# A minibinder on a BMC domain-containing protein

The surface this binder covers is part helix and part strand, with exposed hydrophobic side chains bordered by charged residues and accessible backbone. It belongs to our target, a bacterial BMC domain-containing protein. The binder is a three-helix design of 69 residues.

Target sequence: MAEQALGLVETLGFVGAVEAGDAALKAARVELKGYELATGGLVTVEIVGGVGAVQAAVEAGATAASQVGQLVSKHVIPRPHEELSKILKKQDKATKPPAEAPETHDDLKRMTVPQLRKLARSTKGIGATGRQISDMRKSDLLERIRTARQKG

Starting binder: NPELEAVTDYFARAIERRGISGIEDAARLARELLEDFREDPSISEEDVMMASNLHEAAFILLAKMKANQ

Computed backbone of the complex, before any changes:
Amino acid sequence: MAEQALGLVETLGFVGAVEAGDAALKAARVELKGYELATGGLVTVEIVGGVGAVQAAVEAGATAASQVGQLVSKHVIPRPHEELSKILKKQDKATKPPAEAPETHDDLKRMTVPQLRKLARSTKGIGATGRQISDMRKSDLLERIRTARQKG
Amino acid sequence: NPELEAVTDYFARAIERRGISGIEDAARLARELLEDFREDPSISEEDVMMASNLHEAAFILLAKMKANQ
């Protein structure tokens, strides 16, 4: 596996962080790994890619963040050590973002009940209130989501 | 807060795809989340503030994308 550099742009609040992520993706061929939320309203934008691309992306992201919000710090870690890579891998890969097209049925079965409730609440045409969704069991959630997707 | 984290992750994926409709959906989710948080006294003031801030950020980004069309 090729090693990737890690870029970090830390802001106070989401306005700077979202702008930083957008600018970083436009500036270089990098991936937006995600946002890390911390107490005190701190948001860290995590950017991965080749070291030169990450350097350009972080600089562009930090500049954009300082123009629209509050930049706190920026860092580029060219070759994260194994220990740091373990920390980065703790990011929430289990949370599946809604896709333009539905995922396969097998992907839904792998989700936990809390994850399914969140998906159901974000599914248009689900036909259930938030309270009803909270009372549903896993099998009920799966069937409701499947039905709503077929009618969409 | 796991609901806030889920909407934040949705936002990150929408930004990577650069689709205005995805950002509109993320903004709607953030607004709905904020409304739910404001009505739930068990939600910390910090989480309410973060949800409000996420909604604001989504709106600003969406306006920027529409201006560049």

At the outset, binder helix 1 lies along the target's Leu32, Tyr35 and Leu37, while helix 3 crosses the target's Phe14, Val15 and Val18. Each variant carries one or two swaps and is compared with the incumbent, the best design so far. All structures and changes in binding described here are computed, and none has been measured.

## Helix 1 and the target's strands

We begin by changing binder Thr8 to Leu and Arg28 to Trp. Thr8 rests against the target's Phe14 and Tyr35, while Arg28, in helix 2, has no lasting contact with the target. Predicted binding is essentially unchanged, so the starting design stays. Leu8 reaches target Leu37 as well, but binder Glu16 stops packing against target Leu25 and Leu32, which may offset the gain. Trp28 stays clear of the target.

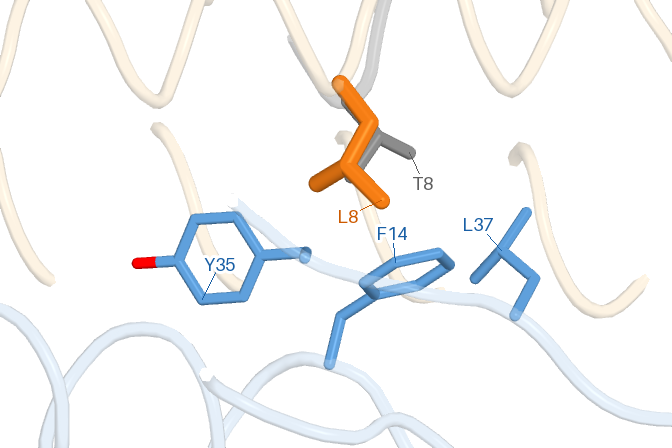
Binder Thr8 to Leu beside target Phe14, Tyr35 and Leu37, with the old side chain gray, the new one orange and target residues blue. Dashes in these pictures mark polar contacts in a single prediction; the text follows the consensus of the predictions, so the two can differ.

From the same starting contacts, binder Thr8 goes to Met and Arg28 to Asp. Again the prediction hardly moves. Met8 also extends to target Leu37, Asp28 touches nothing on the target, and a shift in pose gives binder Glu46 a hydrogen bond to the backbone of target Gly41. Position 8 seems to have room for a longer hydrophobic side chain without rewarding it.

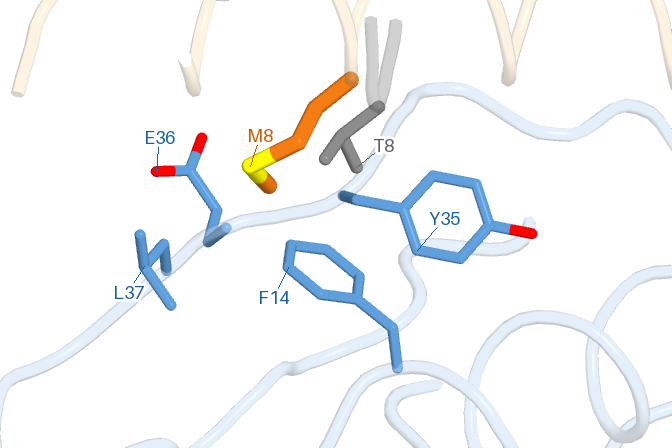
Binder Thr8 to Met near target Phe14, Tyr35 and Leu37.

Next comes a single swap, binder Ile15 to Gln. The isoleucine sits against the target's Asp22, Leu25 and Leu32. Predicted binding is much stronger, and this variant becomes the incumbent. The binder repositions, with Gln15 still against target Leu32 and now hydrogen bonded to target Tyr35 and the backbone of Val18. The likely lesson is that this partly hydrophobic site holds polar groups that an amide can satisfy and a hydrocarbon cannot.

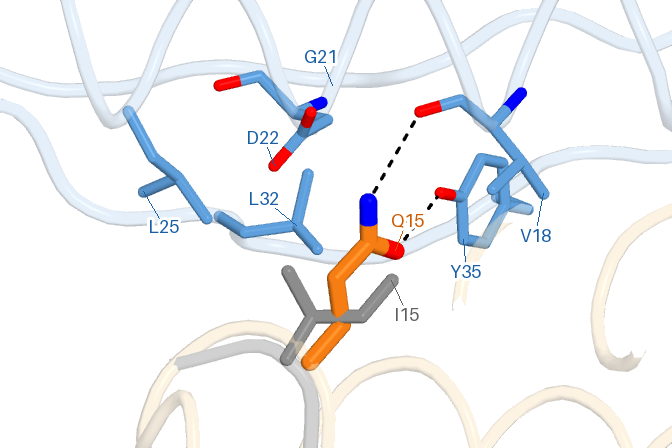
Binder Ile15 to Gln among target Val18, Asp22, Leu25, Leu32 and Tyr35.

Now binder Gln15, with those hydrogen bonds, goes to His. Binder Glu46, which hydrogen bonds to the backbone of target Gly40, goes to Leu. The pair is predicted to destabilize the complex and is dropped. His15 fits among target Val18, Gly21, Asp22 and Leu32 and keeps the bond to Tyr35, but not the one to Val18. Leu46 merely leans on Gly40, and binder Arg13 loses its bonds to the target backbone. Each swap sacrifices a backbone hydrogen bond, so either could be responsible.

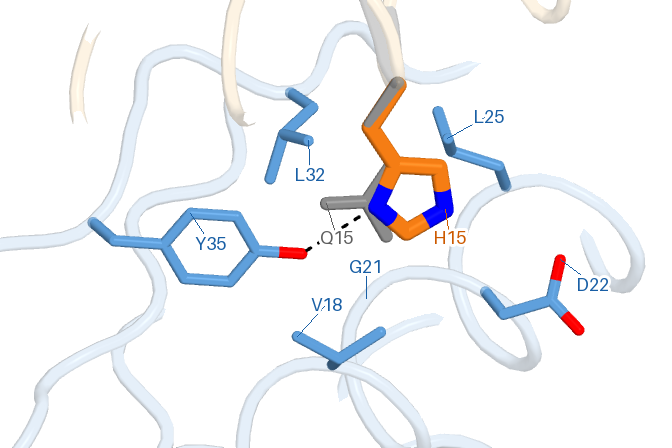
Binder Gln15 to His among target Val18, Gly21, Asp22, Leu32 and Tyr35.

## The rim and the binder's loops

The next variant changes binder Arg18 to Ile and Glu56 to Ser. Arg18, in a loop, lies against target Leu25 and hydrogen bonds to its backbone; Glu56 touches target Val15. Predicted binding is far weaker, and no reliable bound arrangement emerges. Isoleucine has no polar side-chain group and serine has little reach, so both old contacts may be at risk, but there is no dependable structure to confirm it.

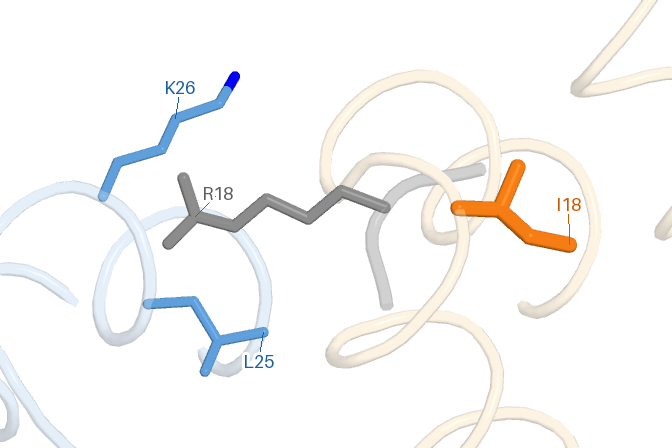
Binder Arg18 to Ile near target Leu25 and Lys26.

Consider binder Glu16 to Gln with Asn53 to Ser. Glu16 touches target Glu31 and Leu32 and hydrogen bonds to the Leu32 backbone, with its negative charge close to that of Glu31. Asn53 touches target Gly13 and Phe14 and bonds to the Phe14 backbone. These swaps are predicted to stabilize the complex, and both are carried forward. Gln16 and Ser53 retain the backbone bonds and still touch Glu31 and Phe14, respectively, although binder Arg13 loses its backbone bonds as the pose adjusts. Relief of charge repulsion is a plausible reason, but the share due to Ser53 is unknown.

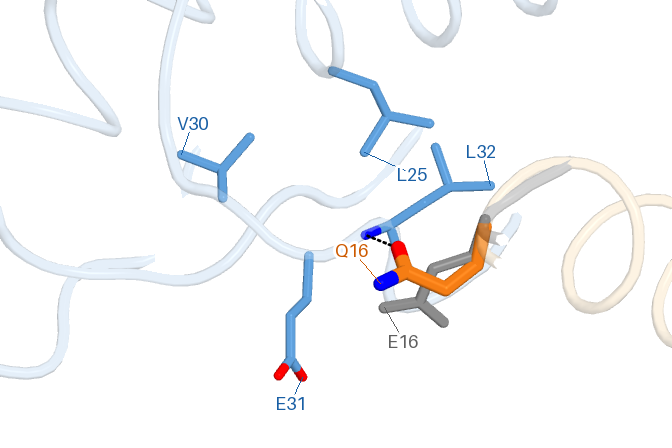
Binder Glu16 to Gln near target Glu31 and Leu32.

At the binder's N terminus, Asn1 to Gly alters a residue with no persistent target contact. The swap is expected to make little difference and is not kept. Gly1 makes no contact either, as one might expect of a free chain end.

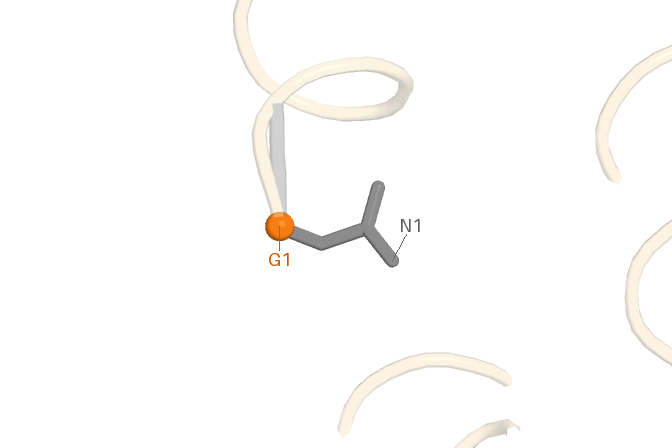
Binder Asn1 to Gly, with no target residue close enough to draw.

## Helix 3 across the target's Phe14

Here binder Met50 goes to Val and Lys64 to Tyr. Met50 spans target Phe14 and Gly41. Lys64 forms salt bridges with target Glu19 and Asp22, though it also lies near the positive Lys26. The change is expected to hurt badly. Val50 reaches only Phe14, and Tyr64 just grazes Asp22. Losing the charge pairing is a likely cost, and the shorter, branched valine may add to it; this variant cannot separate them.

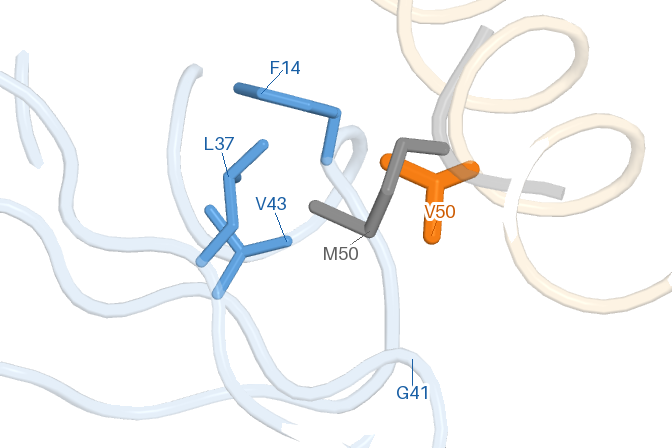
Binder Met50 to Val near target Phe14, Leu37, Gly41 and Val43.

Binder Ile43 to Glu is then paired with Ala57 to Ser. Ile43 lies in a loop with no regular target contact, whereas Ala57 nestles among target Phe14, Val15 and Val18. Predicted binding weakens sharply. Ser57 hydrogen bonds to the backbone of Phe14 and Val15 but no longer packs against Val15, and Glu43 stays off the target. Burying a hydroxyl in this hydrophobic spot may cost more than its bonds repay, or the new charge may unsettle the binder's loop.

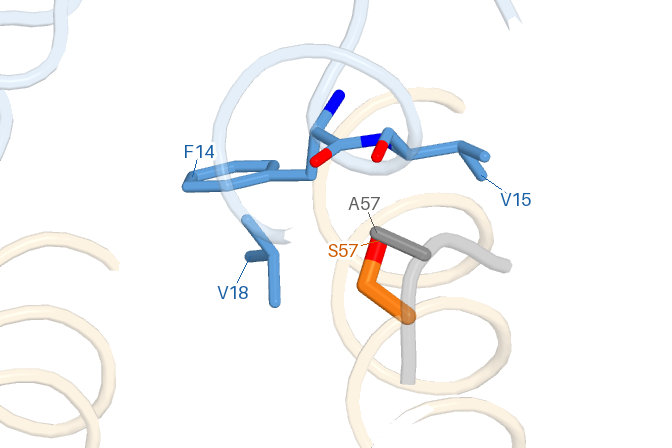
Binder Ala57 to Ser against target Phe14, Val15 and Val18.

Binder Leu54, which also lies on target Phe14, goes to Tyr on its own. The complex is predicted to be much less stable. Tyr54 still meets Phe14, but the binder moves: its Thr8 leaves target Tyr35, and its Gln15 loses the bond to the backbone of target Val18. The larger ring probably does not fit without pushing helix 1 out of place.

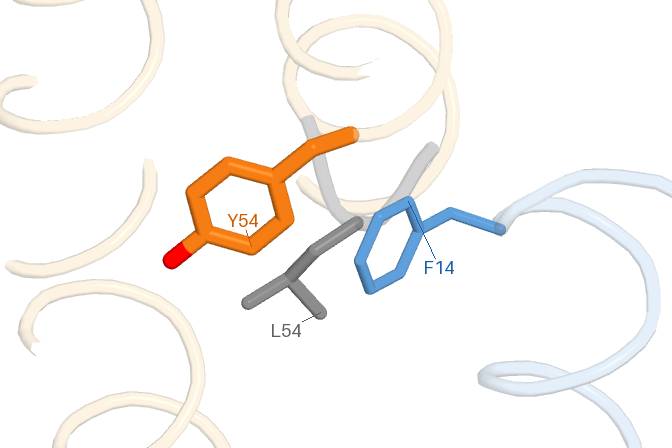
Binder Leu54 to Tyr beside target Phe14.

## Outlying positions and the hydrophobic patch

Binder Ala27 to Val, in helix 2, comes with Phe59 to Glu, in helix 3. Neither old residue is in steady contact with the target. Predicted binding is stronger, and this variant takes over as the incumbent. The pose shifts, yet neither new residue engages the target, so the contacts do not explain the gain. An effect on the binder's own fold or surface is possible.

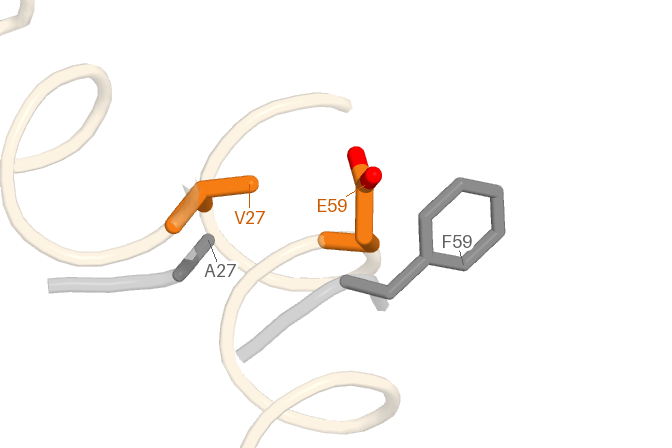
Binder Ala27 to Val and Phe59 to Glu, with no target residue close enough to draw.

In this incumbent, binder Ile43 brushes target Pro114, and the swap is Ile43 to Val. It is expected neither to help nor to hurt, and the incumbent stands. Valine loses that faint contact, which suggests it was worth little.

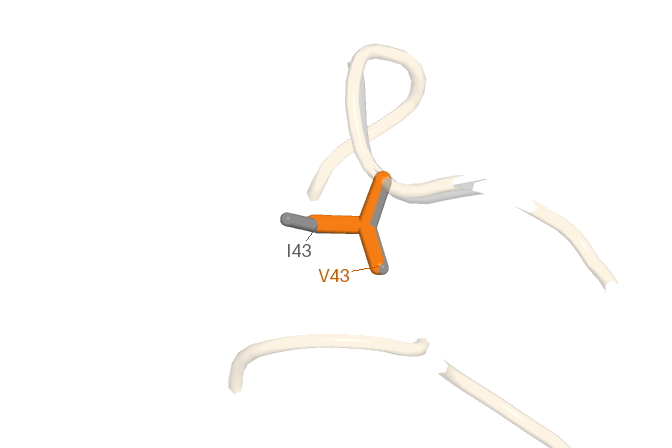
Binder Ile43 to Val, with no target residue in drawing range.

Back on helix 1, binder Ala6 goes to Arg and Phe11 to Tyr. Ala6 is off the interface, while Phe11 sits against target Val18 and Tyr35. A large loss of binding is predicted. In the altered pose, Tyr11 keeps Val18 but loses Tyr35, and Arg6 finds no stable partner on the target. The added hydroxyl may suit this hydrophobic contact poorly, although an indirect effect of Arg6 cannot be excluded.

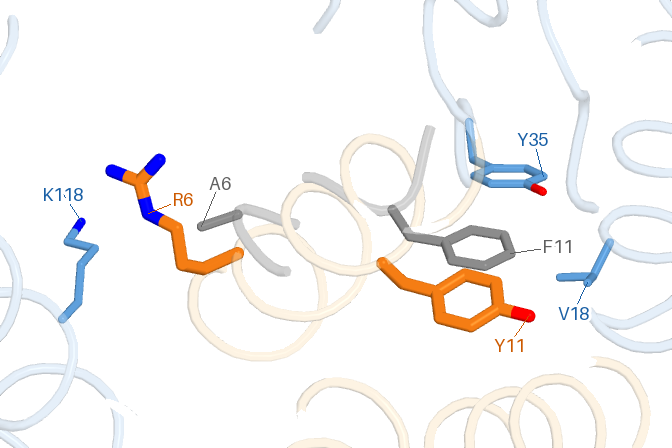
Binder Phe11 to Tyr and Ala6 to Arg, with target Val18, Tyr35 and Lys118.

Now take binder Met50 to Leu with Glu56 to Lys. Met50 covers target Phe14 and Gly41, and Glu56 touches target Val15. Predicted binding stays about level, so neither swap is adopted. Each new residue preserves its predecessor's contacts; elsewhere, binder Glu46 settles against target Gly40 and binder Ile60 leaves Val15. Leucine apparently has the reach that valine lacked at position 50, and length may matter more than charge at position 56.

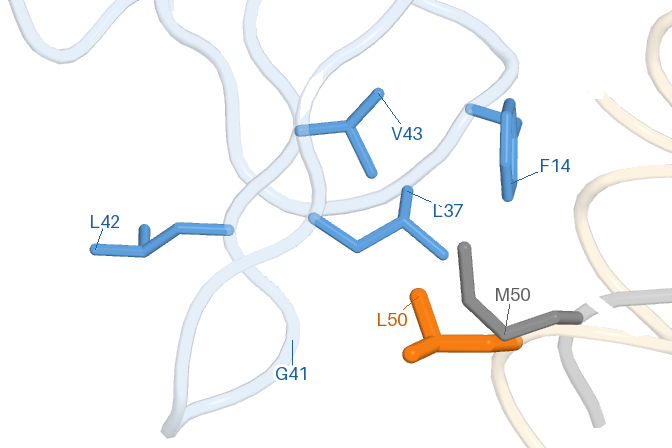
Binder Met50 to Leu near target Phe14, Leu37, Gly41 and Val43.

Binder Ser21 to Glu and Lys66 to Arg change residues that do not engage the target. The predicted stability of the complex is much the same, and the incumbent remains. The new side chains also stay out of the interface, which probably explains the indifference.

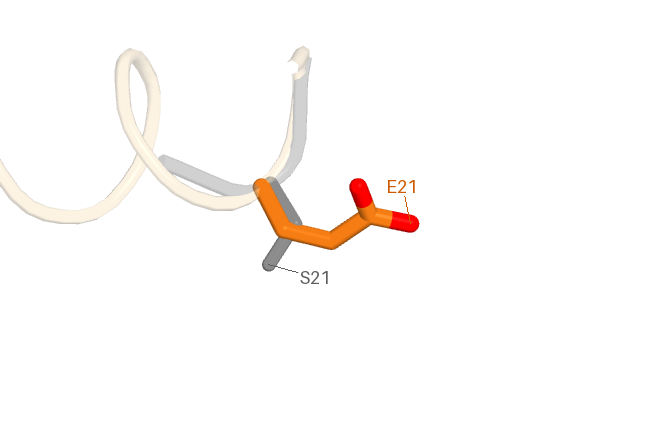
Binder Ser21 to Glu, with no target residue near enough to show.

Binder Asn1 to Gly returns, now in a design carrying Val27 and Glu59. Asn1 still has no lasting target contact. This time predicted binding is far weaker, and no trustworthy pose is found. Contacts offer no explanation. Since the same swap was neutral before, the result may reflect the changed background or a fragile prediction, and it is weak evidence that Asn1 matters.

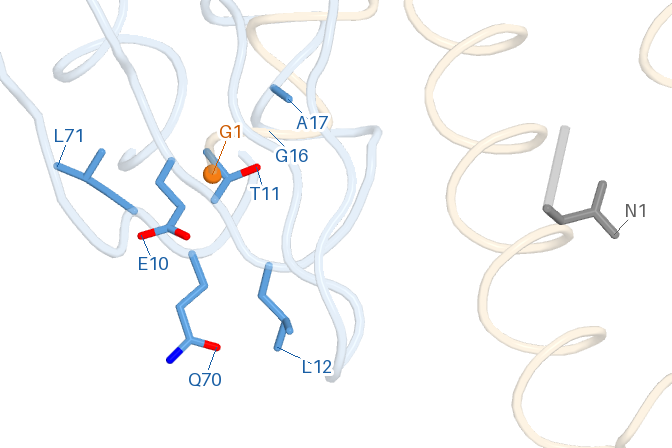
Binder Asn1 to Gly, laid onto the incumbent's pose, with target residues including Glu10, Thr11, Leu12 and Gln70.

On helix 2, binder Glu39 makes glancing contact with target Ser134, and the swap is Glu39 to Arg. There is no clear change in predicted binding, so Glu39 stays. Arg39 forms no lasting contact, suggesting that this edge position cares little about the sign of its charge.

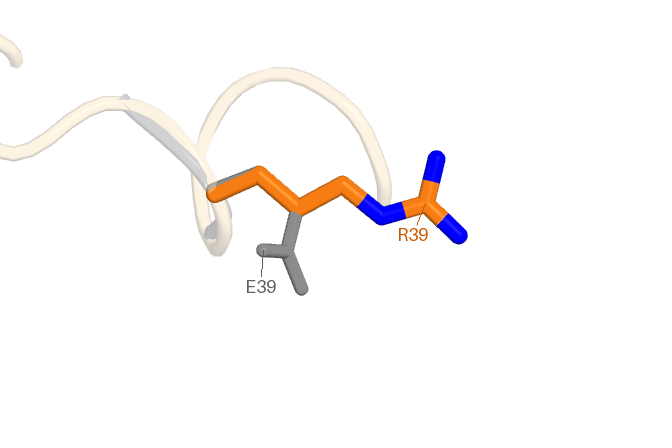
Binder Glu39 to Arg, with no target residue close enough to draw.

Binder Met50 to Ser is combined with Ser53 to Ile. Met50 lies on target Phe14 and Gly41, while Ser53 touches Phe14 and hydrogen bonds to its backbone. The pair is predicted to destabilize the complex severely, leaving no credible bound pose. Serine presumably strips hydrophobic cover from Phe14, while isoleucine puts a bulky nonpolar group where a small polar one served. Either could account for the loss.

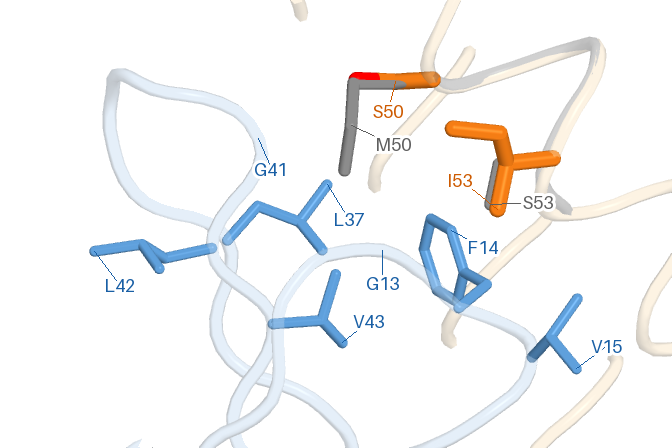
Binder Met50 to Ser and Ser53 to Ile, laid onto the incumbent's pose, near target Gly13, Phe14, Val15 and Gly41.

## What this target wants

The best design overall carries Ile15 to Gln, Glu16 to Gln, Ala27 to Val, Asn53 to Ser and Phe59 to Glu. Its predicted binding is much stronger than that of the start, and its interface is modelled with confidence.

Final binder: NPELEAVTDYFARAQQRRGISGIEDAVRLARELLEDFREDPSISEEDVMMASSLHEAAEILLAKMKANQ

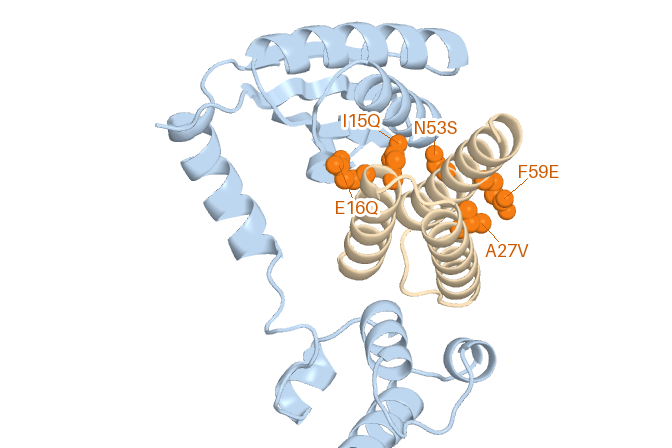
The final complex, with the target pale blue, the binder pale orange and side chains that differ from the start as orange spheres.

The predictions favor closely fitting hydrophobic cover for the target's Phe14, Val15, Val18 and Tyr35. On the binder, that means Phe at 11, Met or Leu at 50, Leu at 54 and Ala at 57, supported by Ile60 and Leu61. Thr suffices at position 8.

Around that patch, they favor polar side chains matched to specific partners. The clearest case is binder Gln15, which bonds to target Tyr35 and the Val18 backbone. Binder Gln16, Arg18, Glu46 and Ser53 bond to the target backbone at Leu32, Leu25, Gly40 and Phe14, respectively. Binder Lys64 pairs with target Glu19 and Asp22, and binder Asp36, never varied, pairs with target Arg121.

The firmest predicted warning is against Tyr at binder position 54. Paired swaps suggest, less certainly, avoiding hydroxyls at binder positions 11 and 57, short side chains at 50, a negative charge facing target Glu31, and hydrophobic replacements at binder positions 18, 46, 53 and 64.